# Mutational analysis of a minibinder designed against bacterial dihydrofolate reductase

The target was a bacterial dihydrofolate reductase, the enzyme that reduces dihydrofolate to tetrahydrofolate. The site was a cleft formed by strands, helices and loops, with both nonpolar and charged side chains.

Target sequence: MKAIVCADINWGIGKGTGMLFHIPADLKFFKEKTMGSTVIMGRTTFLSLPGQKALPGRKNIVLTRDENWSVENVTVCHGIDGLADIIENGENVFLMGGEAVYNELIDSCDEAYVTRVNADGKAEKFFPDLDRRAGWKLVERSAAQESNGYVFTFDRYVKK

Starting binder, 63 residues: RLFLPSPEQQELFDELYGKFEAFYEKYGDDYTDEDIKKAAEKLSKKTGVPAEELVELLYLFLI

Backbone model:
């Protein structure tokens, strides 16, 4: 399973109900990487999607404890046990957040695509610090790019 | 990861959601960056919203 995230200099991913940064290049990268794949997210991340609808062209899985929650074109899982086969035997599977879901499942990932923004977004929600997490290594970093006043790189981490 | 715009942009995003849907109905996934820019510029003239902000919201809608 792969993680995909946009994180600030402090591994921040969000503040309140919103994203920290509007970076069109990162949104395009997210779509390109995840199109035709399976995506796993928490309910809060799903409700943050445009129109509160499943992402087109992807198998959408929402992990929630709410047994009465359902949405058209979404597979709902109520525990990690329902994800084991998808994680082990599925084609390209992306973990797309939020904070609780990243924390719970990061060690089930073998790779992470991290858009690293060289700014402090004063976040309230965080992705695990892969520079300090045992077994994780930075293996690729793009040339620095600038978009909408933000400097960032596309980083790739792998777990050994 | 969250995809909602800032609270200030949320009201604008909701107001323009139908315009963004019309863009997707026309182009599907075959749009170019130039198509985005032209659509944002046209909508900017009608709404008075800066075209750069509309580019951001349209890319957000299209994920």
């Amino acid at each position: 399973m792969k993680a995909i995230v946009c994180a600030d200099i402090n591994w921040g991913i969000g503040k309140g109900t919103g994203m920290l940064f509007h970076i069109p290049a990162d949104l395009k990268f997210f779509k390109e990487k995840t199109m035709g794949s399976t995506v796993i997210m928490g309910r809060t991340t799903f409700l943050s999607l445009p129109g509160q609808k499943a992402l087109p062209g992807r198998k959408n899985i929402v992990l929630t404890r709410d047994e009465n929650w359902s949405v058209e074109n979404v597979t709902v899982c109520h525990g990690i046990d329902g994800l084991a086969d998808i994680i082990e035997n599925g084609e390209n599977v992306f973990l797309m957040g939020g904070e609780a879901v990243y924390n719970e499942l990061i060690d089930s990932c073998d790779e992470a695509y991290v858009t690293r923004v060289n700014a402090d977004g004063k976040a309230e929600k965080f992705f695990p610090d892969l520079d300090r997490r045992a077994g994780w290594k930075l293996v690729e970093r793009s040339a620095a790019q600038e978009s909408n006043g933000y400097v960032f790189t596309f980083d790739r981490y792998v777990k050994k | 990861r969250l995809f909602l715009p800032s609270p200030e942009q949320q009201e604008l995003f909701d107001e323009l959601y139908g315009k963004f849907e019309a863009f997707y109905e026309k182009y599907g996934d075959d749009y170019t960056d130039e198509d985005i820019k032209k659509a944002a510029e046209k909508l900017s003239k009608k709404t008075g919203v800066p075209a750069e902000e509309l580019v951001e919201l349209l890319y957000l809608f299209l994920i």

In the starting model, the binder's N-terminal loop reached into the cleft near target D26, F30 and M96. Its third helix lay along target H22, P24, L27 and K28, and its C-terminal residue met target P50, L55 and R58. All structures and effects were computational predictions, with no confirmation by experiment. Each round mutated the working design, meaning the best design up to that point.

## 1. E56→Q

In this round, E56→Q left the binder's predicted grip on the target about the same. In the third helix, glutamine still lay against target H22 but lacked the glutamate's hydrogen bond to target N148. Neither that bond nor the negative charge appeared to matter much, and the mutation was not kept.

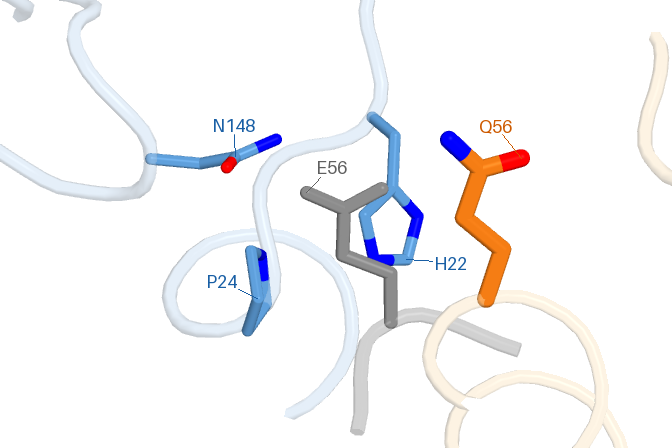
E56→Q near target H22, P24 and N148, with the old side chain in gray, the new one in orange and target residues in blue. Only one of the repeated predictions is pictured each time, with dashes for its possible hydrogen bonds; the discussion ignores those that don't recur across predictions.

## 2. Y17→L

With Y17→L introduced, the predicted affinity held steady. The tyrosine, in the binder's first helix, had rested on target G51, whereas leucine found no lasting partner. That contact seemed dispensable, and the working design was unchanged.

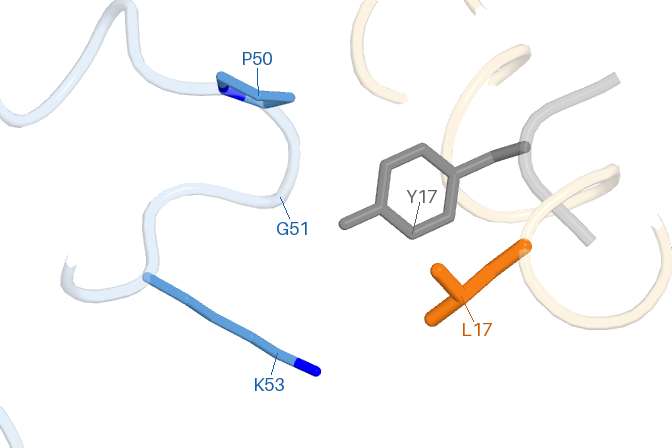
Y17→L with target P50, G51 and K53.

## 3. Q9→N

The Q9→N variant, set against the working design, was modelled as a roughly equivalent binder. Shortening this first-helix side chain by a methylene group removed both its hydrogen bond and its packing with target H22, apparently at little cost. Glutamine was retained.

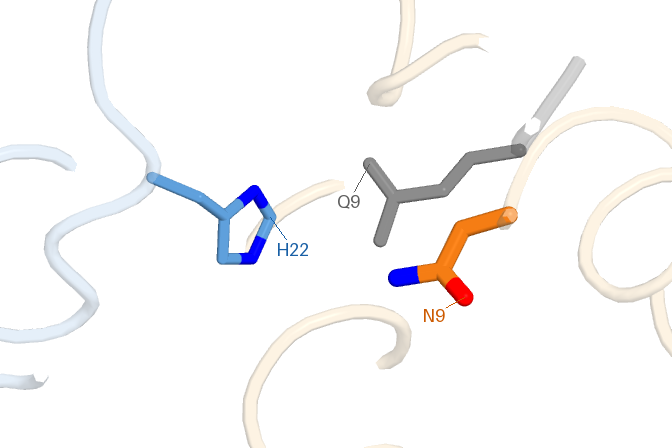
Q9→N with target H22.

## 4. R1→G + L57→E + I63→N

In the mutant R1→G + L57→E + I63→N, predicted binding was greatly diminished. Binder R1 had formed a salt bridge with target D26, and binder I63 had nestled against target L27, P50 and L55. Binder L57, in the third helix, had made no stable target contact.

The mutant could not be placed reliably on the target, so its contacts were unknown. Weakening both terminal anchors was a plausible cause, as was disturbing the binder's fold with a new charge, but the effects could not be separated. All three mutations were discarded.

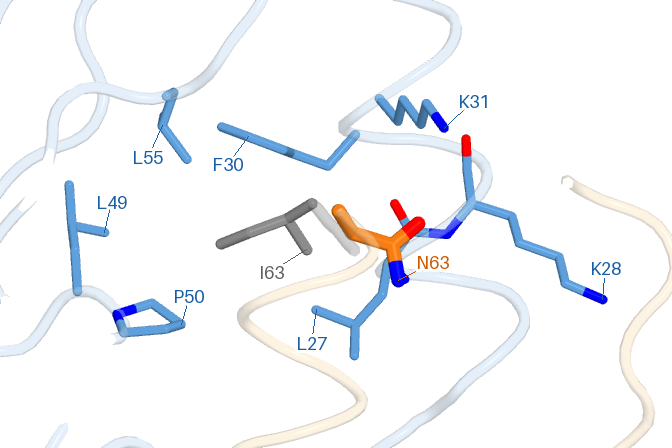
I63→N with target L27, F30, P50, L55 and neighbouring residues.

## 5. F3→I

F3→I was a predicted loss for binding and was rejected. From the N-terminal loop, phenylalanine had filled a hydrophobic pocket of target L27, F30, L49 and M96. Isoleucine kept the backbone hydrogen bond to target S48 but packed only against L49 and P50, suggesting that a shorter, branched side chain could not span the pocket. Binder R1 also gained contact with target F30 and lost its backbone hydrogen bond to target T45.

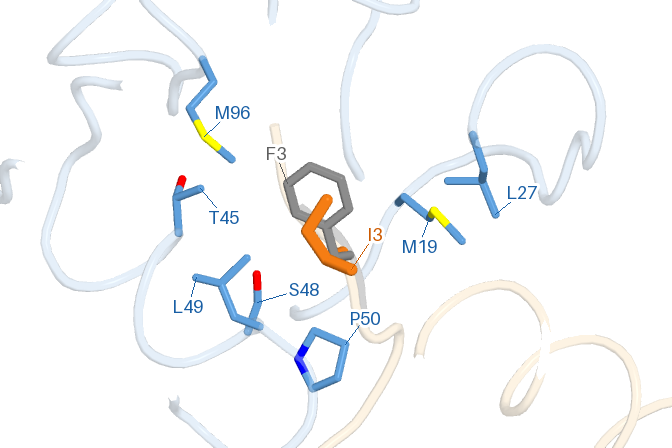
F3→I among target residues including L27, S48, L49, P50 and M96.

## 6. F3→G

F3→G rendered the binder less sticky toward the target in the prediction. Glycine only grazed target M19 and S48, and although binder L2 picked up target F30, it let go of G18. The bond from binder R1 to target T45 was again lost. Both substitutions at position 3 pointed to a need for a large ring, and F3 stayed.

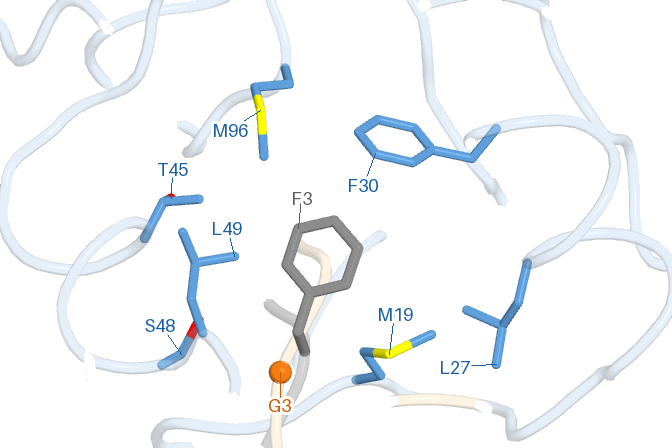
F3→G among target residues including M19, L27, F30, S48 and M96.

## 7. E56→F

With E56→F introduced, the computed affinity rose. The ring gave up the hydrogen bond to target N148, kept contact with H22 and extended across M19, I23, P24 and L27. Binder V55 also settled against target P24, while the salt bridge from binder D29 to target K31 disappeared. Covering this largely nonpolar patch, which neither glutamate nor glutamine had done, probably outweighed the lost polar bonds. The variant became the working design.

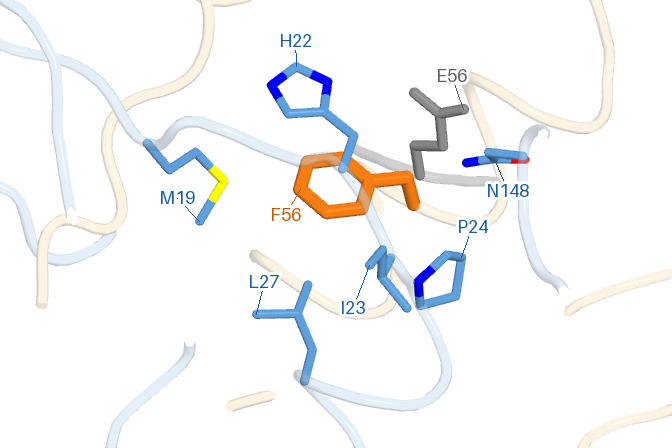
E56→F with target M19, H22, I23, P24, L27 and N148.

## 8. R1→Y + L2→F + L60→Y

The R1→Y + L2→F + L60→Y variant was predicted to be a stronger binder than the working design, and replaced it. Binder Y1 exchanged the salt bridge with target D26 for a hydrogen bond and reached the target strand residues I4, V5 and C6, while its backbone bonds persisted. Tyrosine seemed suited to a nonpolar recess containing an acid, as it offers both a ring and a hydroxyl.

Binder F2 added target I13, T44, G98 and K125 to the leucine's contacts with T17 and G18. In the third helix, binder Y60 traded target L27 for L49, stayed on P50 and hydrogen-bonded to the S48 backbone. The gain could not be assigned to any one mutation.

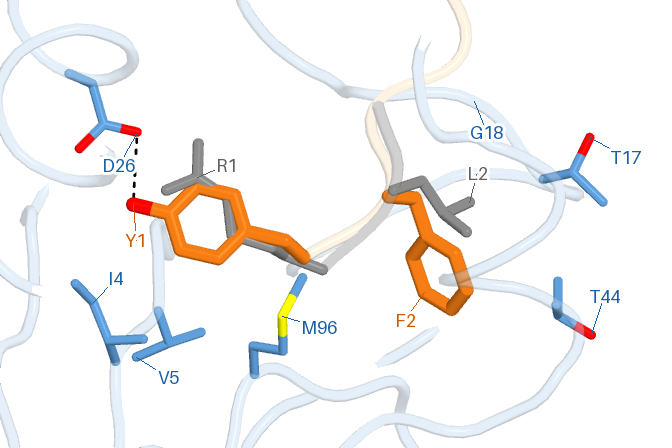
R1→Y + L2→F with target I4, V5, T17, G18, D26, T44 and M96.

## 9. I63→L

In the mutant I63→L, modelled binding was preserved. The C-terminal leucine kept target L27, F30 and P50 and the backbone hydrogen bond to R58, but no longer reached L55. Binder Y17 also lost its contacts with target G51 and K53. The patch appeared to accept either aliphatic isomer, and I63 remained.

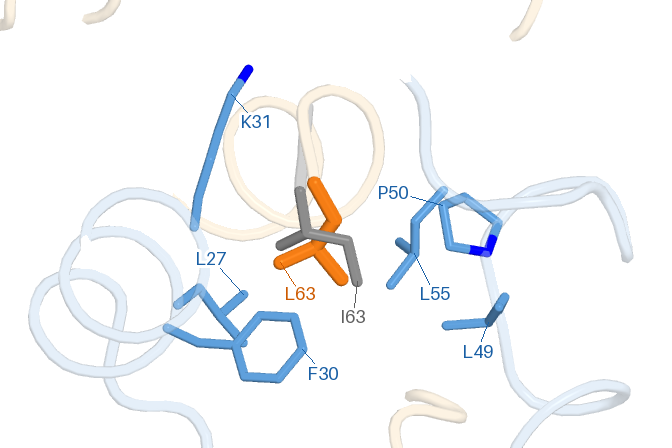
I63→L with target L27, F30, K31, L49, P50 and L55.

## 10. F56→H

F56→H was a loss for computed binding and was not adopted. Histidine held only target H22, abandoning M19, P24 and L27, and the contacts of binder Y1 and F2 also shifted. A smaller, more polar ring thus seemed a poor substitute, supporting the view that position 56 benefited from hydrophobic coverage.

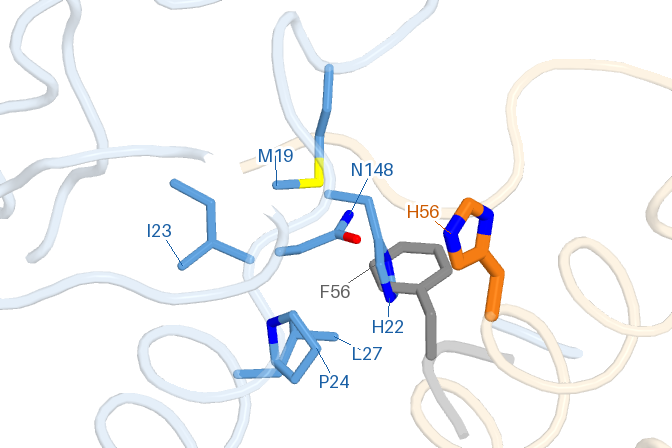
F56→H with target M19, H22, I23, P24, L27 and N148.

## 11. Q9→N + Y17→E + I63→F

Together, Q9→N + Y17→E + I63→F loosened the binder's predicted hold on the target. Binder N9 still hydrogen-bonded to target H22, binder E17 lost the tyrosine's contacts with target G51 and K53, and binder F63 added target L49 to the isoleucine's partners.

These contacts did not clearly explain the decline, since those of Y17 had been lost harmlessly before. The charge at position 17 or the bulk at position 63 may have contributed, but neither was tested alone. The set was dropped.

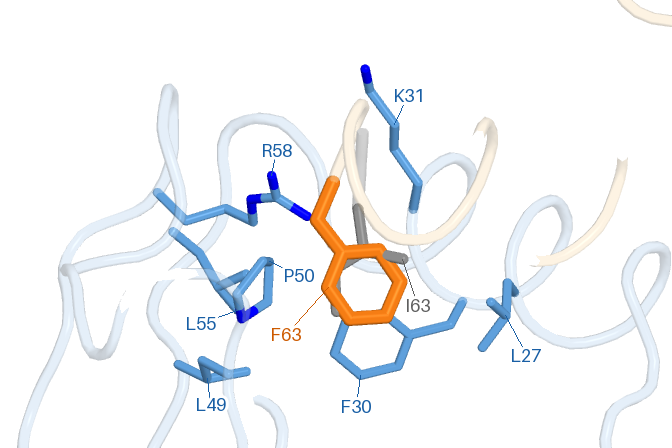
I63→F among target residues including L27, F30, L49, P50, L55 and R58.

## 12. F2→N + L4→G + Y17→L

With F2→N + L4→G + Y17→L introduced, the expected affinity stayed about level. Binder N2 retained only target G18 and a backbone bond to M19. Binder G4 merely brushed the target where leucine had packed against T17 and S48, and binder L17 made no persistent contact.

The contact losses alone would have suggested a decline. New packing of binder Y1 on target M19 and binder V55 on target P24 may have compensated, or the replaced side chains may have contributed little. The working design was unchanged.

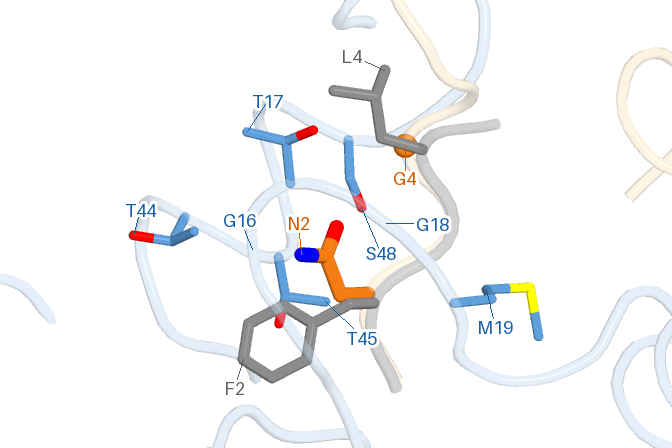
F2→N + L4→G near target residues including T17, G18, M19, T44 and S48.

## 13. Q9→M

The Q9→M variant, set against the working design, was a stronger binder in the model and was carried forward. Methionine packed against target H22 where glutamine had hydrogen-bonded to it. Binder P5 and the S6 backbone also engaged H22, and binder D33 packed against target K28, although binder L4 and F13 lost packing contacts. A flexible nonpolar side chain may have helped the binder close around the histidine ring.

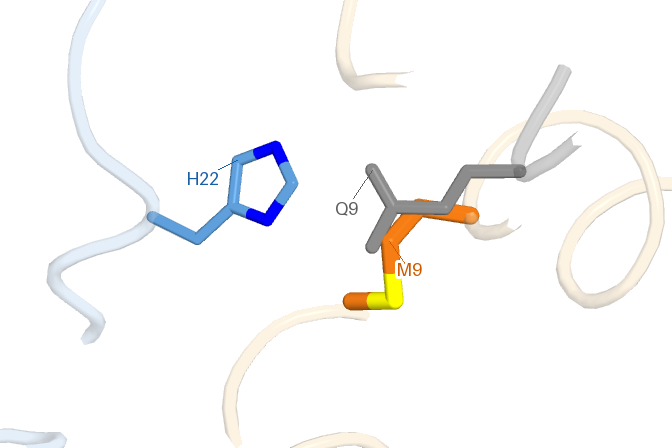
Q9→M with target H22.

## 14. F2→Y + Y31→R + F56→M

The mutant F2→Y + Y31→R + F56→M showed sharply diminished predicted binding and was discarded. Binder Y2 kept most of the phenylalanine's contacts and added a hydrogen bond to the backbone of target E99. In a binder loop, R31 replaced a hydrogen bond to target K31 with a nearby like charge. Binder M56 retained only target H22 from the patch that F56 had covered.

The N-terminal loop also rearranged, with binder F3 leaving target L27 and binder L4 losing its backbone pairing with target M19. Repulsion, lost coverage and this shift were all plausible contributors.

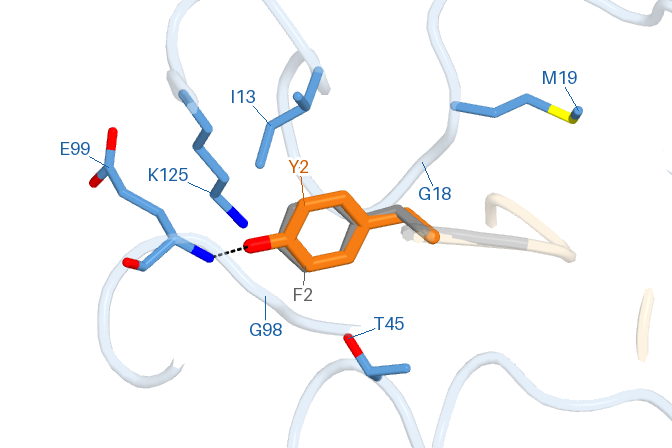
F2→Y among target residues including I13, G18, G98, E99 and K125.

## 15. E52→L

E52→L was a large loss for predicted binding. The third-helix glutamate had only skimmed target P24 and N148, and leucine made no stable contact, so local interactions did not explain the result. As in round 14, binder L4 lost its backbone pairing with target M19 and met P50, while the backbone of binder P5 bonded to target T17. This suggested an indirect effect on how the binder was seated, and E52 was retained.

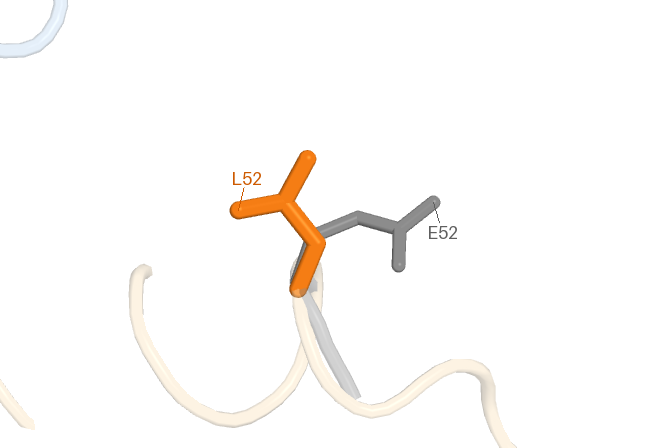
E52→L, with the old binder superimposed on the new pose and no target residue near enough to draw.

## 16. I63→L

Repeated in the design carrying M9, I63→L made the binder neither more nor less sticky in the prediction. Leucine kept target F30 and the backbone bond to R58, but touched L27 in place of P50 and L55. Elsewhere, binder E53 gained hydrogen bonds to target H22 and N148, while binder P5 and Y60 lost some packing. The isomers again seemed interchangeable, and isoleucine stayed.

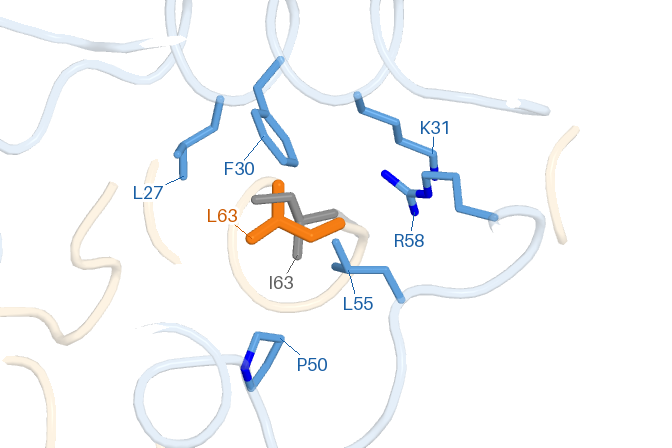
I63→L with target L27, F30, K31, P50, L55 and R58.

## 17. K42→R

With K42→R introduced, the modelled affinity held steady. Neither side chain at this second-helix position engaged the target consistently, and the positive charge was conserved, which probably accounted for the result. The mutation was not kept.

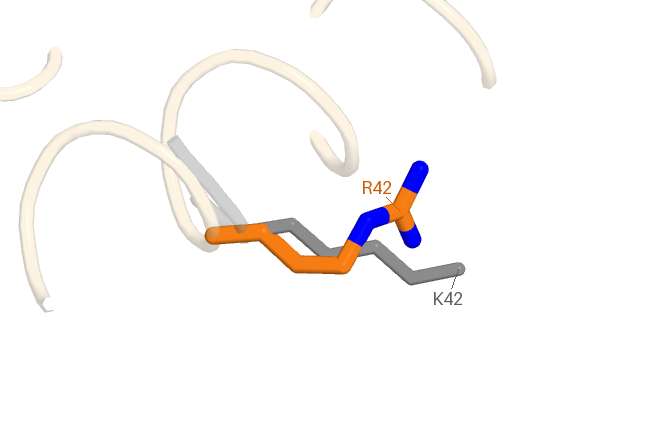
K42→R, with no target residue near enough to draw.

## The resulting design

The best design came from round 13 and carried R1→Y + L2→F + Q9→M + E56→F + L60→Y. It was predicted to bind far better than the starting design, with a confidently modelled interface.

Final binder: YFFLPSPEMQELFDELYGKFEAFYEKYGDDYTDEDIKKAAEKLSKKTGVPAEELVFLLYYFLI

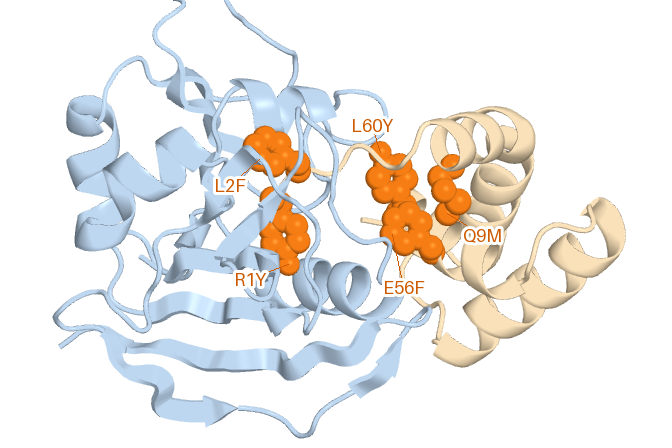
The whole final complex, with the target in pale blue, the binder in pale orange and side chains that differ from the start as orange spheres.

## What the predictions favored

The clearest preferences were for large nonpolar rings at binder position 3, in the pocket of target L27, F30, L49 and M96, and at position 56, over target M19, H22, I23, P24 and L27. Methionine was favored at position 9, against target H22. Binder Y1, F2 and Y60 were favored as a group, with Y1 reaching the strand residues and hydrogen-bonding to target D26. Position 63 accepted isoleucine or leucine beside target F30, with its backbone bonded to target R58. Positions 2, 4 and 17 tolerated smaller side chains when changed together.

The predictions argued against shrinking F3, placing a polar residue at position 56, or replacing E52 with leucine despite its marginal contact. Less directly, the combined mutations cautioned against stripping both terminal anchors or putting a positive charge beside target K31. Backbone pairing between the binder's N-terminal loop and target M19 also appeared worth preserving, as its loss at L4 accompanied two of the steepest predicted declines.